The target is a transcriptional regulator from Xanthomonadaceae.

Target sequence: MVLTIGINMVFTIPMNPVEHAIEILGSAAALARACHQKPQAITRWRRSGRVPAHHAAAIESATGGTVSRHALRPDVFGAASDTQEVA

Starting binder sequence: PSDEEIDTVIDDLIDWLEDNGKKELAEELRRAKKKGSRREKKKAIRKAAEEMEEKGSDLGEIISKIMSVVDA

Computed backbone of the complex, before any changes:
């Protein structure tokens, strides 16, 4: 319950998905390591609010699904809604 | 598709190509983004997408989106 309170209070503020992933992973450096990228790449992604599409799956995996590829790149993977509940 | 969508696809492909050591194709896309007509951009995108398709096993959704942009 304590985890839910702390995280929910922070995550109710509108943030782009890049900032959300950084917050879950604990640092921009952690995100960079998950994507096999230098910290400078994360700085660019934070500024643009968009990750390269091929890194979206790695970020989703690293965040345990909390920040999905659909949230990161809805233009590529479709909306973040629950579209695949079972055909 | 908008010019922004085309340029976003180019950025995605450049990033992938550089990550995979395909610097020459990445430079071709950079030139197309900077100076290319919409048609020239789509040509360069198709070329890079073929490279991505050959190498990427889990890139199907990305390739599908790229092809929808170039076919529009």
């Amino acid at each position: 319950m304590v985890l839910t309170i702390g995280i929910n209070m922070v995550f109710t503020i509108p943030m782009n998905p890049v900032e959300h992933a950084i917050e879950i992973l604990g640092s921009a450096a952690a995100l960079a390591r998950a994507c096999h990228q230098k910290p400078q790449a994360i700085t660019r992604w934070r500024r643009s609010g968009r990750v390269p599409a091929h890194h979206a799956a790695a970020i989703e995996s690293a965040t345990g699904g909390t920040v999905s590829r659909h949230a990161l790149r809805p233009d590529v993977f479709g909306a973040a809604s629950d579209t695949q509940e079972v055909a | 598709p908008s010019d922004e969508e085309i340029d976003t696809v180019i950025d995605d492909l450049i990033d992938w190509l550089e990550d995979n050591g395909k610097k020459e194709l990445a430079e071709e896309l950079r030139r197309a983004k900077k100076k290319g007509s919409r048609r020239e951009k789509k040509k360069a995108i198709r070329k890079a997408a073929e490279e991505m398709e050959e190498k990427g096993s889990d890139l199907g959704e990305i390739i599908s989106k790229i092809m929808s942009v170039v076919d529009a």

All structures and binding effects described here come from computational prediction, not from measurement.

## Position 71

What does the replacement D71N, in the binder's helix 4, do? Predicted binding is stronger. Neither side chain keeps a steady contact with the target, and elsewhere binder I62 stops touching target V76, so the contacts do not explain the gain. The mutant becomes the best design so far.

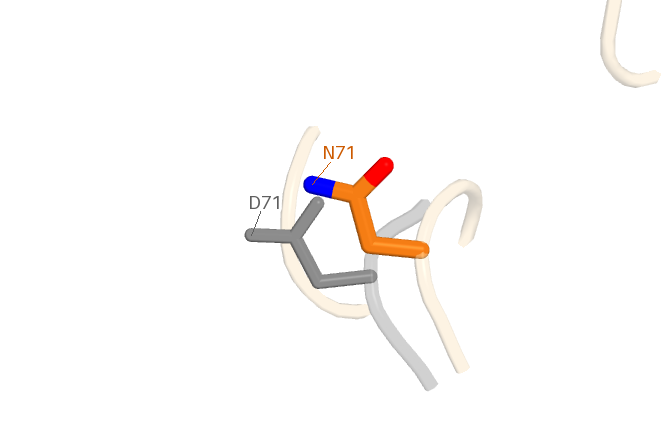
D71N, with no target residue near enough to draw; close-ups show old side chains in gray, new ones in orange and target residues in blue. Each close-up shows one of several predicted models, with close polar atoms joined by dashes; the description keeps to bonds found in a majority of the models.

## Position 62

How does I62T, also in helix 4, fare? It ranks far lower. Isoleucine lies against target A53, H54 and F77, whereas the smaller, more polar threonine reaches only A53. Binder E61 also loses target F77, and binder D11 loses its salt bridge to target R50. Nonpolar bulk here probably helps seat the whole interface, and I62 stays.

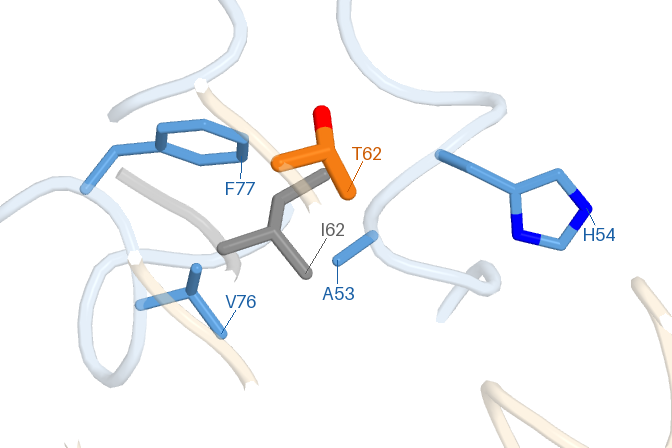
I62T with target A53, H54, V76 and F77.

## Positions 15 and 61

What happens when D15Q in helix 1 is paired with E61D in helix 4? Predicted binding is greatly reduced. Beforehand, binder D15 touches target P52 and binder E61 touches target F77; afterward, the binder cannot be placed reliably. Either the longer side chain at 15 or the shorter one at 61 could be responsible, and neither is kept.

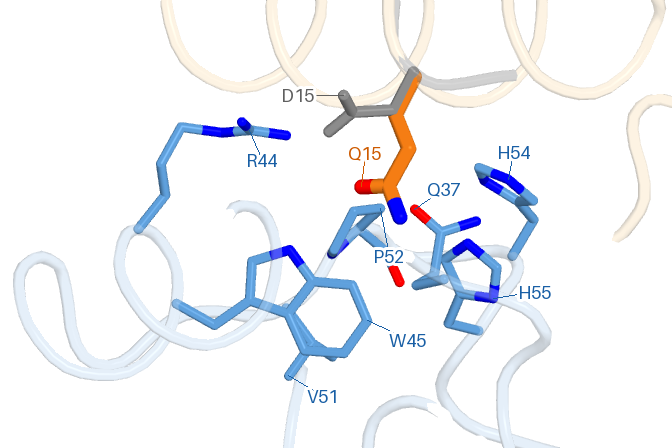
D15Q, overlaid on the earlier design's pose, with target Q37, P52, H54, H55 and their neighbors.

## Positions 12 and 15

What comes of lengthening two helix 1 aspartates with D12E and D15E? The mutant is a far poorer predicted binder, with no dependable placement. Binder D12 normally sits against target A53, hydrogen-bonds to its backbone and forms a salt bridge with target R73, while binder D15 meets target P52. Preserving charge is apparently not enough, though this pair cannot show which replacement matters. Both are dropped.

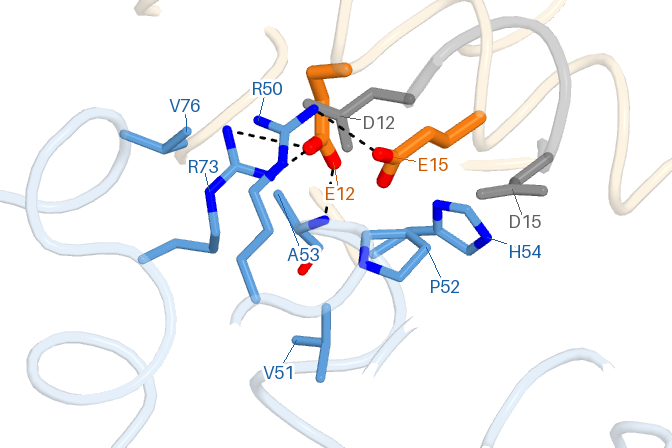
D12E and D15E with target R50, V51, P52, A53, H54, R73 and V76.

## Position 19

How does an aromatic ring, introduced into helix 1 by D19Y, compare? Predicted binding is weaker. Aspartate hydrogen-bonds to target Q37, H54 and H55, while tyrosine only rests against them. This polar cluster seems better served by a compact hydrogen-bond acceptor than by extra surface, so D19 remains.

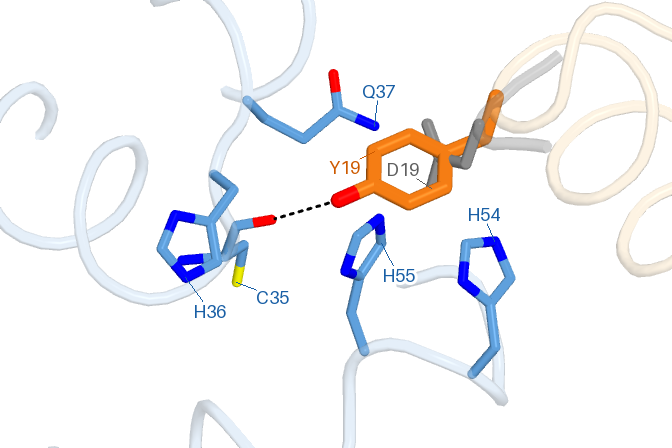
D19Y with target C35, H36, Q37, H54 and H55.

## Position 8

What is the effect of T8I in helix 1? The mutant ranks higher and takes over as the best design so far. Threonine and isoleucine both lean on target R50, so no new partner appears. Arginine has a hydrocarbon stem beneath its charged tip, and the more hydrophobic isoleucine may cover that stem better.

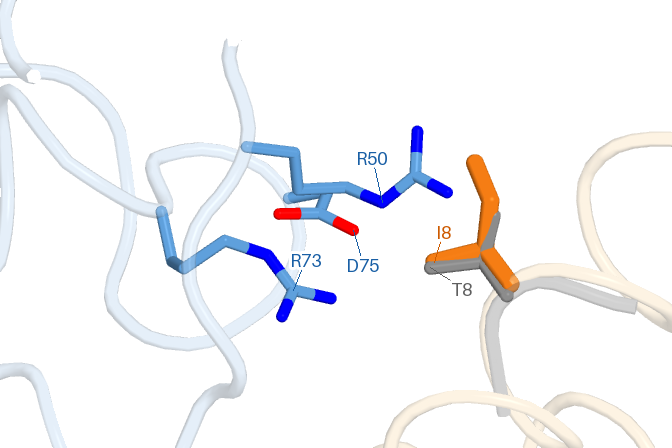
T8I with target R50, R73 and D75.

## Position 8 again

And if that side chain is trimmed by I8A? Predicted binding is reduced. Packing against target R50 gives way to a backbone hydrogen bond with it. Salt bridges appear from binder D12 to target R50 and from binder E61 to target R69, while binder K65 no longer lies against target D75. The new polar links apparently do not make up for the lost nonpolar contact, and I8 is retained.

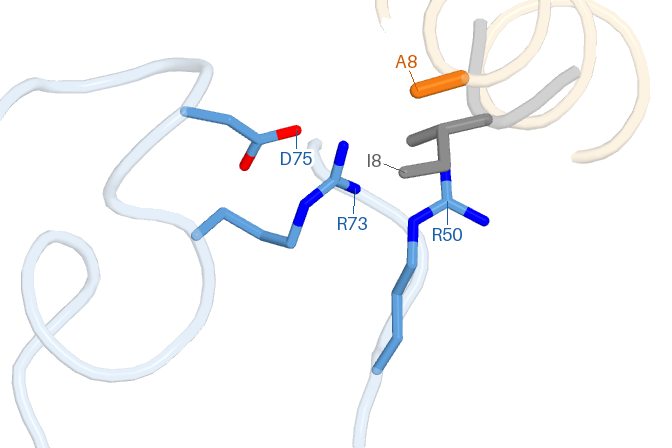
I8A with target R50, R73 and D75.

## Positions 19 and 62

Where do D19E and I62R together leave the design? It ranks far lower, and its position on the target becomes uncertain. Glutamate lengthens the side chain that hydrogen-bonds to target Q37, H54 and H55. Arginine puts a long, charged group where isoleucine meets target A53, H54 and F77. Either could disturb the fit, and both are discarded.

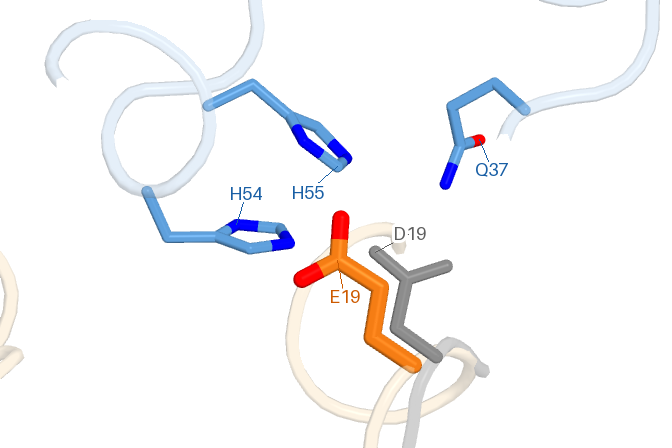
D19E, superimposed on the earlier design's pose, with target Q37, H54 and H55.

## Positions 11 and 15

What follows from D11Y and D15V, both in helix 1? The result is a poorer predicted binder. Position 11 trades its salt bridge with target R50 for contact with target P52. At 15, valine still touches target P52 and H54 but lacks the hydrogen bond that aspartate makes to target H55 in the best design so far. Lost polar interactions may explain the decline, but the replacements cannot be judged separately. Neither carries forward.

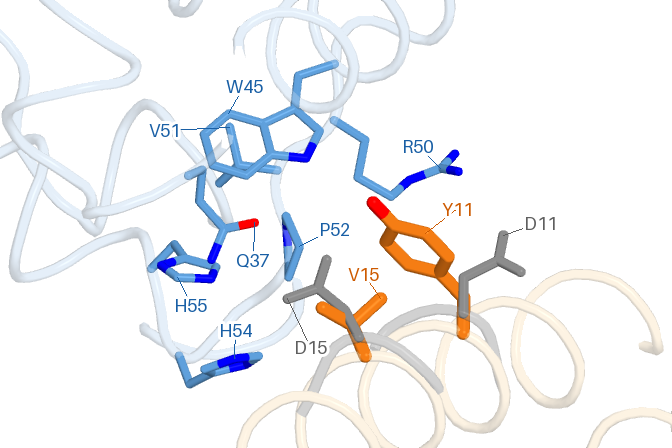
D11Y and D15V with target R50, P52, H54, H55 and nearby residues.

## Position 15

What does D15N do on its own? Predicted binding is improved, making this the best design so far. Asparagine keeps the contact with target P52 but gives up those with target H54 and H55, so the gain is not evident from the contacts. One possibility is that a neutral group of aspartate's size is easier to bury here. The hydrogen bond to H55 appears dispensable.

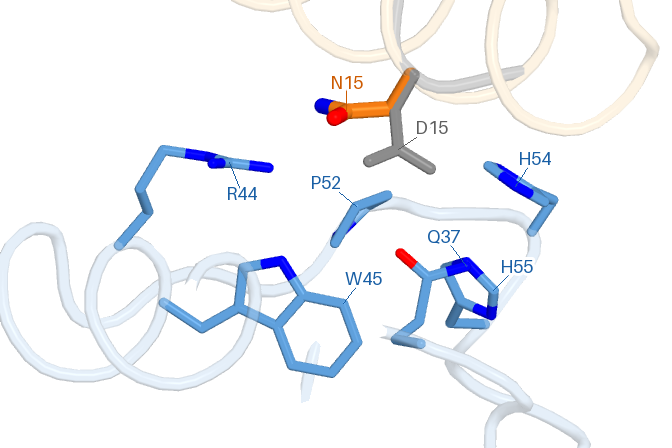
D15N with target Q37, R44, W45, P52, H54 and H55.

## Position 16

How does exchanging aromatic side chains with W16F turn out? Predicted binding is much weaker. Tryptophan in helix 1 lies against target H54, but with phenylalanine no trustworthy complex emerges. The larger ring system may be needed to cover the histidine or to support the binder's own fold. W16 stays.

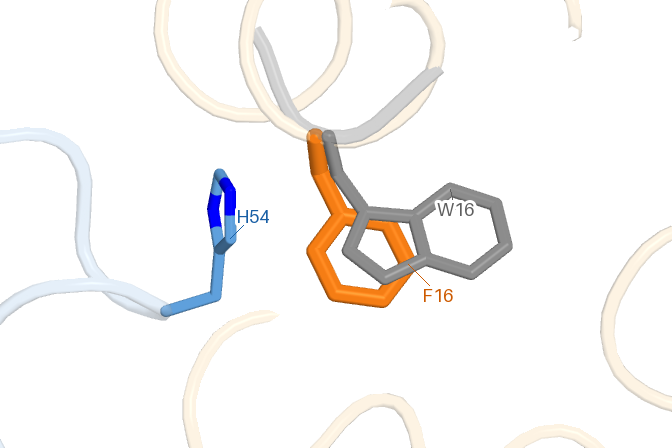
W16F, laid over the earlier design's pose, with target H54.

## Position 12

What happens with D12E alone? The mutant ranks far lower and has no reliable docking position. Glutamate has aspartate's charge but an extra methylene group, which probably spoils the geometry needed to engage the backbone of target A53 and the side chain of target R73 together. This replacement could by itself account for the earlier result with D12E and D15E. D12 is kept.

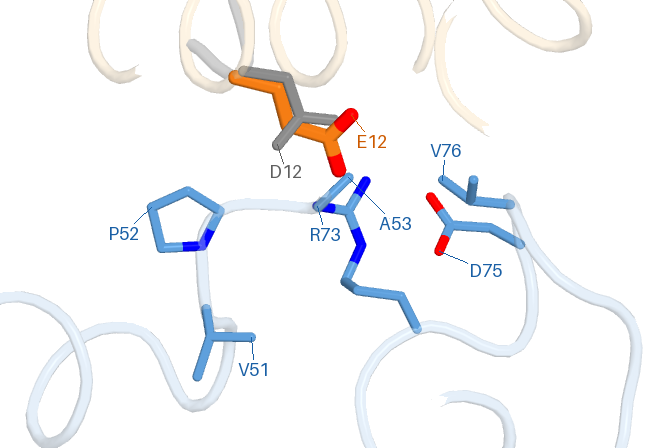
D12E, overlaid on the earlier design's pose, with target A53, R73 and surrounding residues.

## Positions 12 and 61

How does D12E behave alongside E61Y? Predicted binding is again greatly reduced, and the placement is uncertain. Tyrosine could in principle stack with target F77, which binder E61 touches, but it does not offset the change to the residue that holds target A53 and R73. Because D12E is so damaging alone, little can be learned about E61Y. Both are set aside.

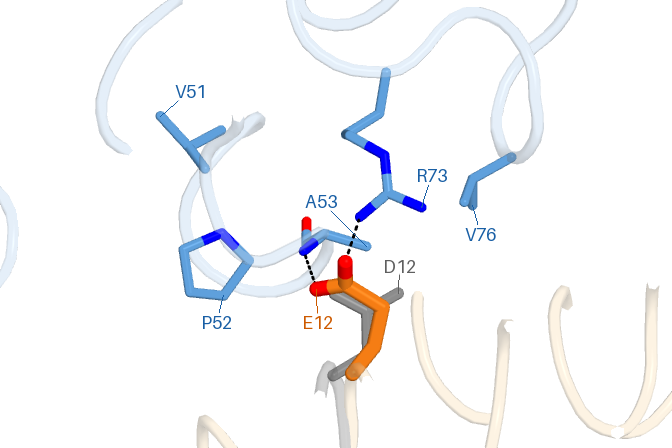
D12E, from the mutant that also carries E61Y, with target V51, P52, A53, R73 and V76.

## Position 6

What difference does I6L in helix 1 make? Predicted binding is essentially unchanged. Neither side chain has a lasting contact with the target, and both are hydrophobic and equal in size, which fits a neutral result. The best design so far keeps I6.

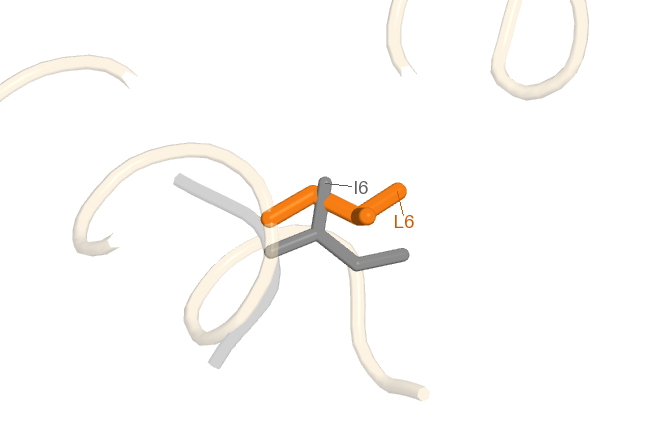
I6L, with no target residue close enough to draw.

## Positions 11 and 70

What do D11E in helix 1 and V70A in helix 4 do together? The mutant is a better predicted binder, and both replacements are kept. Glutamate preserves the salt bridge to target R50, perhaps with a more comfortable reach. Position 70 has no steady target contact before or after. The contacts show no clear cause, and neither replacement can be credited alone.

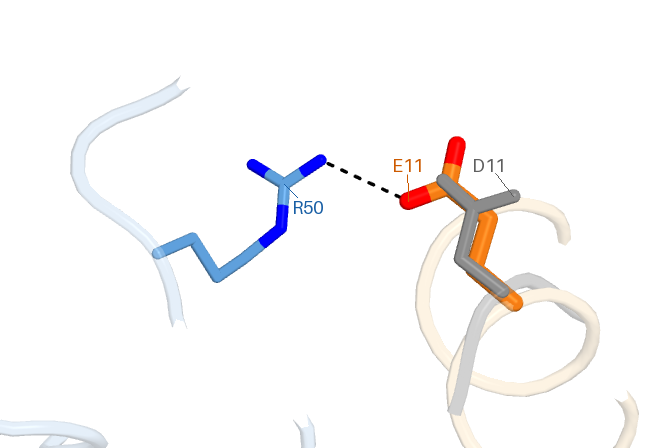
D11E with target R50.

## Position 12 again

How does the neutral amide of D12Q fare? It ranks far lower, with no dependable binding arrangement. Glutamine is longer than aspartate and lacks the charge for a salt bridge with target R73. Since glutamate fares similarly despite its charge, the short reach of aspartate probably matters, perhaps for the hydrogen bond to the backbone of target A53. D12 remains.

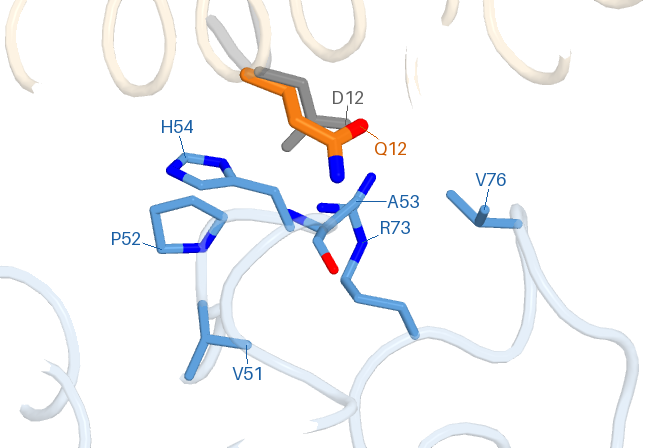
D12Q, superimposed on the earlier design's pose, with target A53, R73 and their neighbors.

## The final design and the target's preferences

The best design overall carries T8I, D11E, D15N, V70A and D71N. It ranks far higher than the starting binder, and its interface is predicted with confidence.

Final binder sequence: PSDEEIDIVIEDLINWLEDNGKKELAEELRRAKKKGSRREKKKAIRKAAEEMEEKGSDLGEIISKIMSVANA

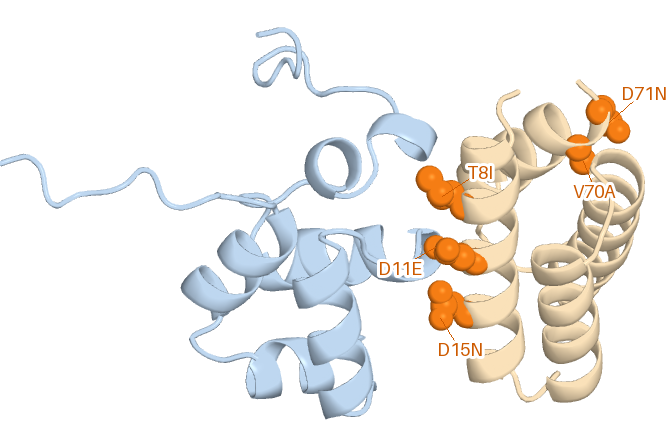
The final complex, with the target in pale blue, the binder in pale orange and the side chains that differ from the start as orange spheres.

In the binder's helix 1, the predictions favor a short acidic side chain at 12, linking the backbone of target A53 with target R73, and another at 19, hydrogen-bonding to target Q37, H54 and H55. They favor tryptophan at 16 against target H54 and the small, neutral asparagine at 15 against target P52. Target R50 appears to suit hydrophobic isoleucine at binder position 8, together with an acidic partner at 11.

In helix 4, the predictions favor isoleucine at 62, covering target A53, H54 and F77. Binder E61 also touches target F77, and binder K65 hydrogen-bonds to the backbone of target D75 while resting on target V76, but no mutant isolates the needs of either position. Binder A70 and N71 belong to the best design without steadily touching the target.

The replacements to avoid, according to the predictions, are above all a longer side chain at binder position 12, phenylalanine at 16 and threonine at 62, followed by tyrosine at 19 and alanine at 8. Even conservative exchanges such as D12E and W16F sharply weaken predicted binding, so this target seems to ask for the right length and shape as well as the right class of side chain.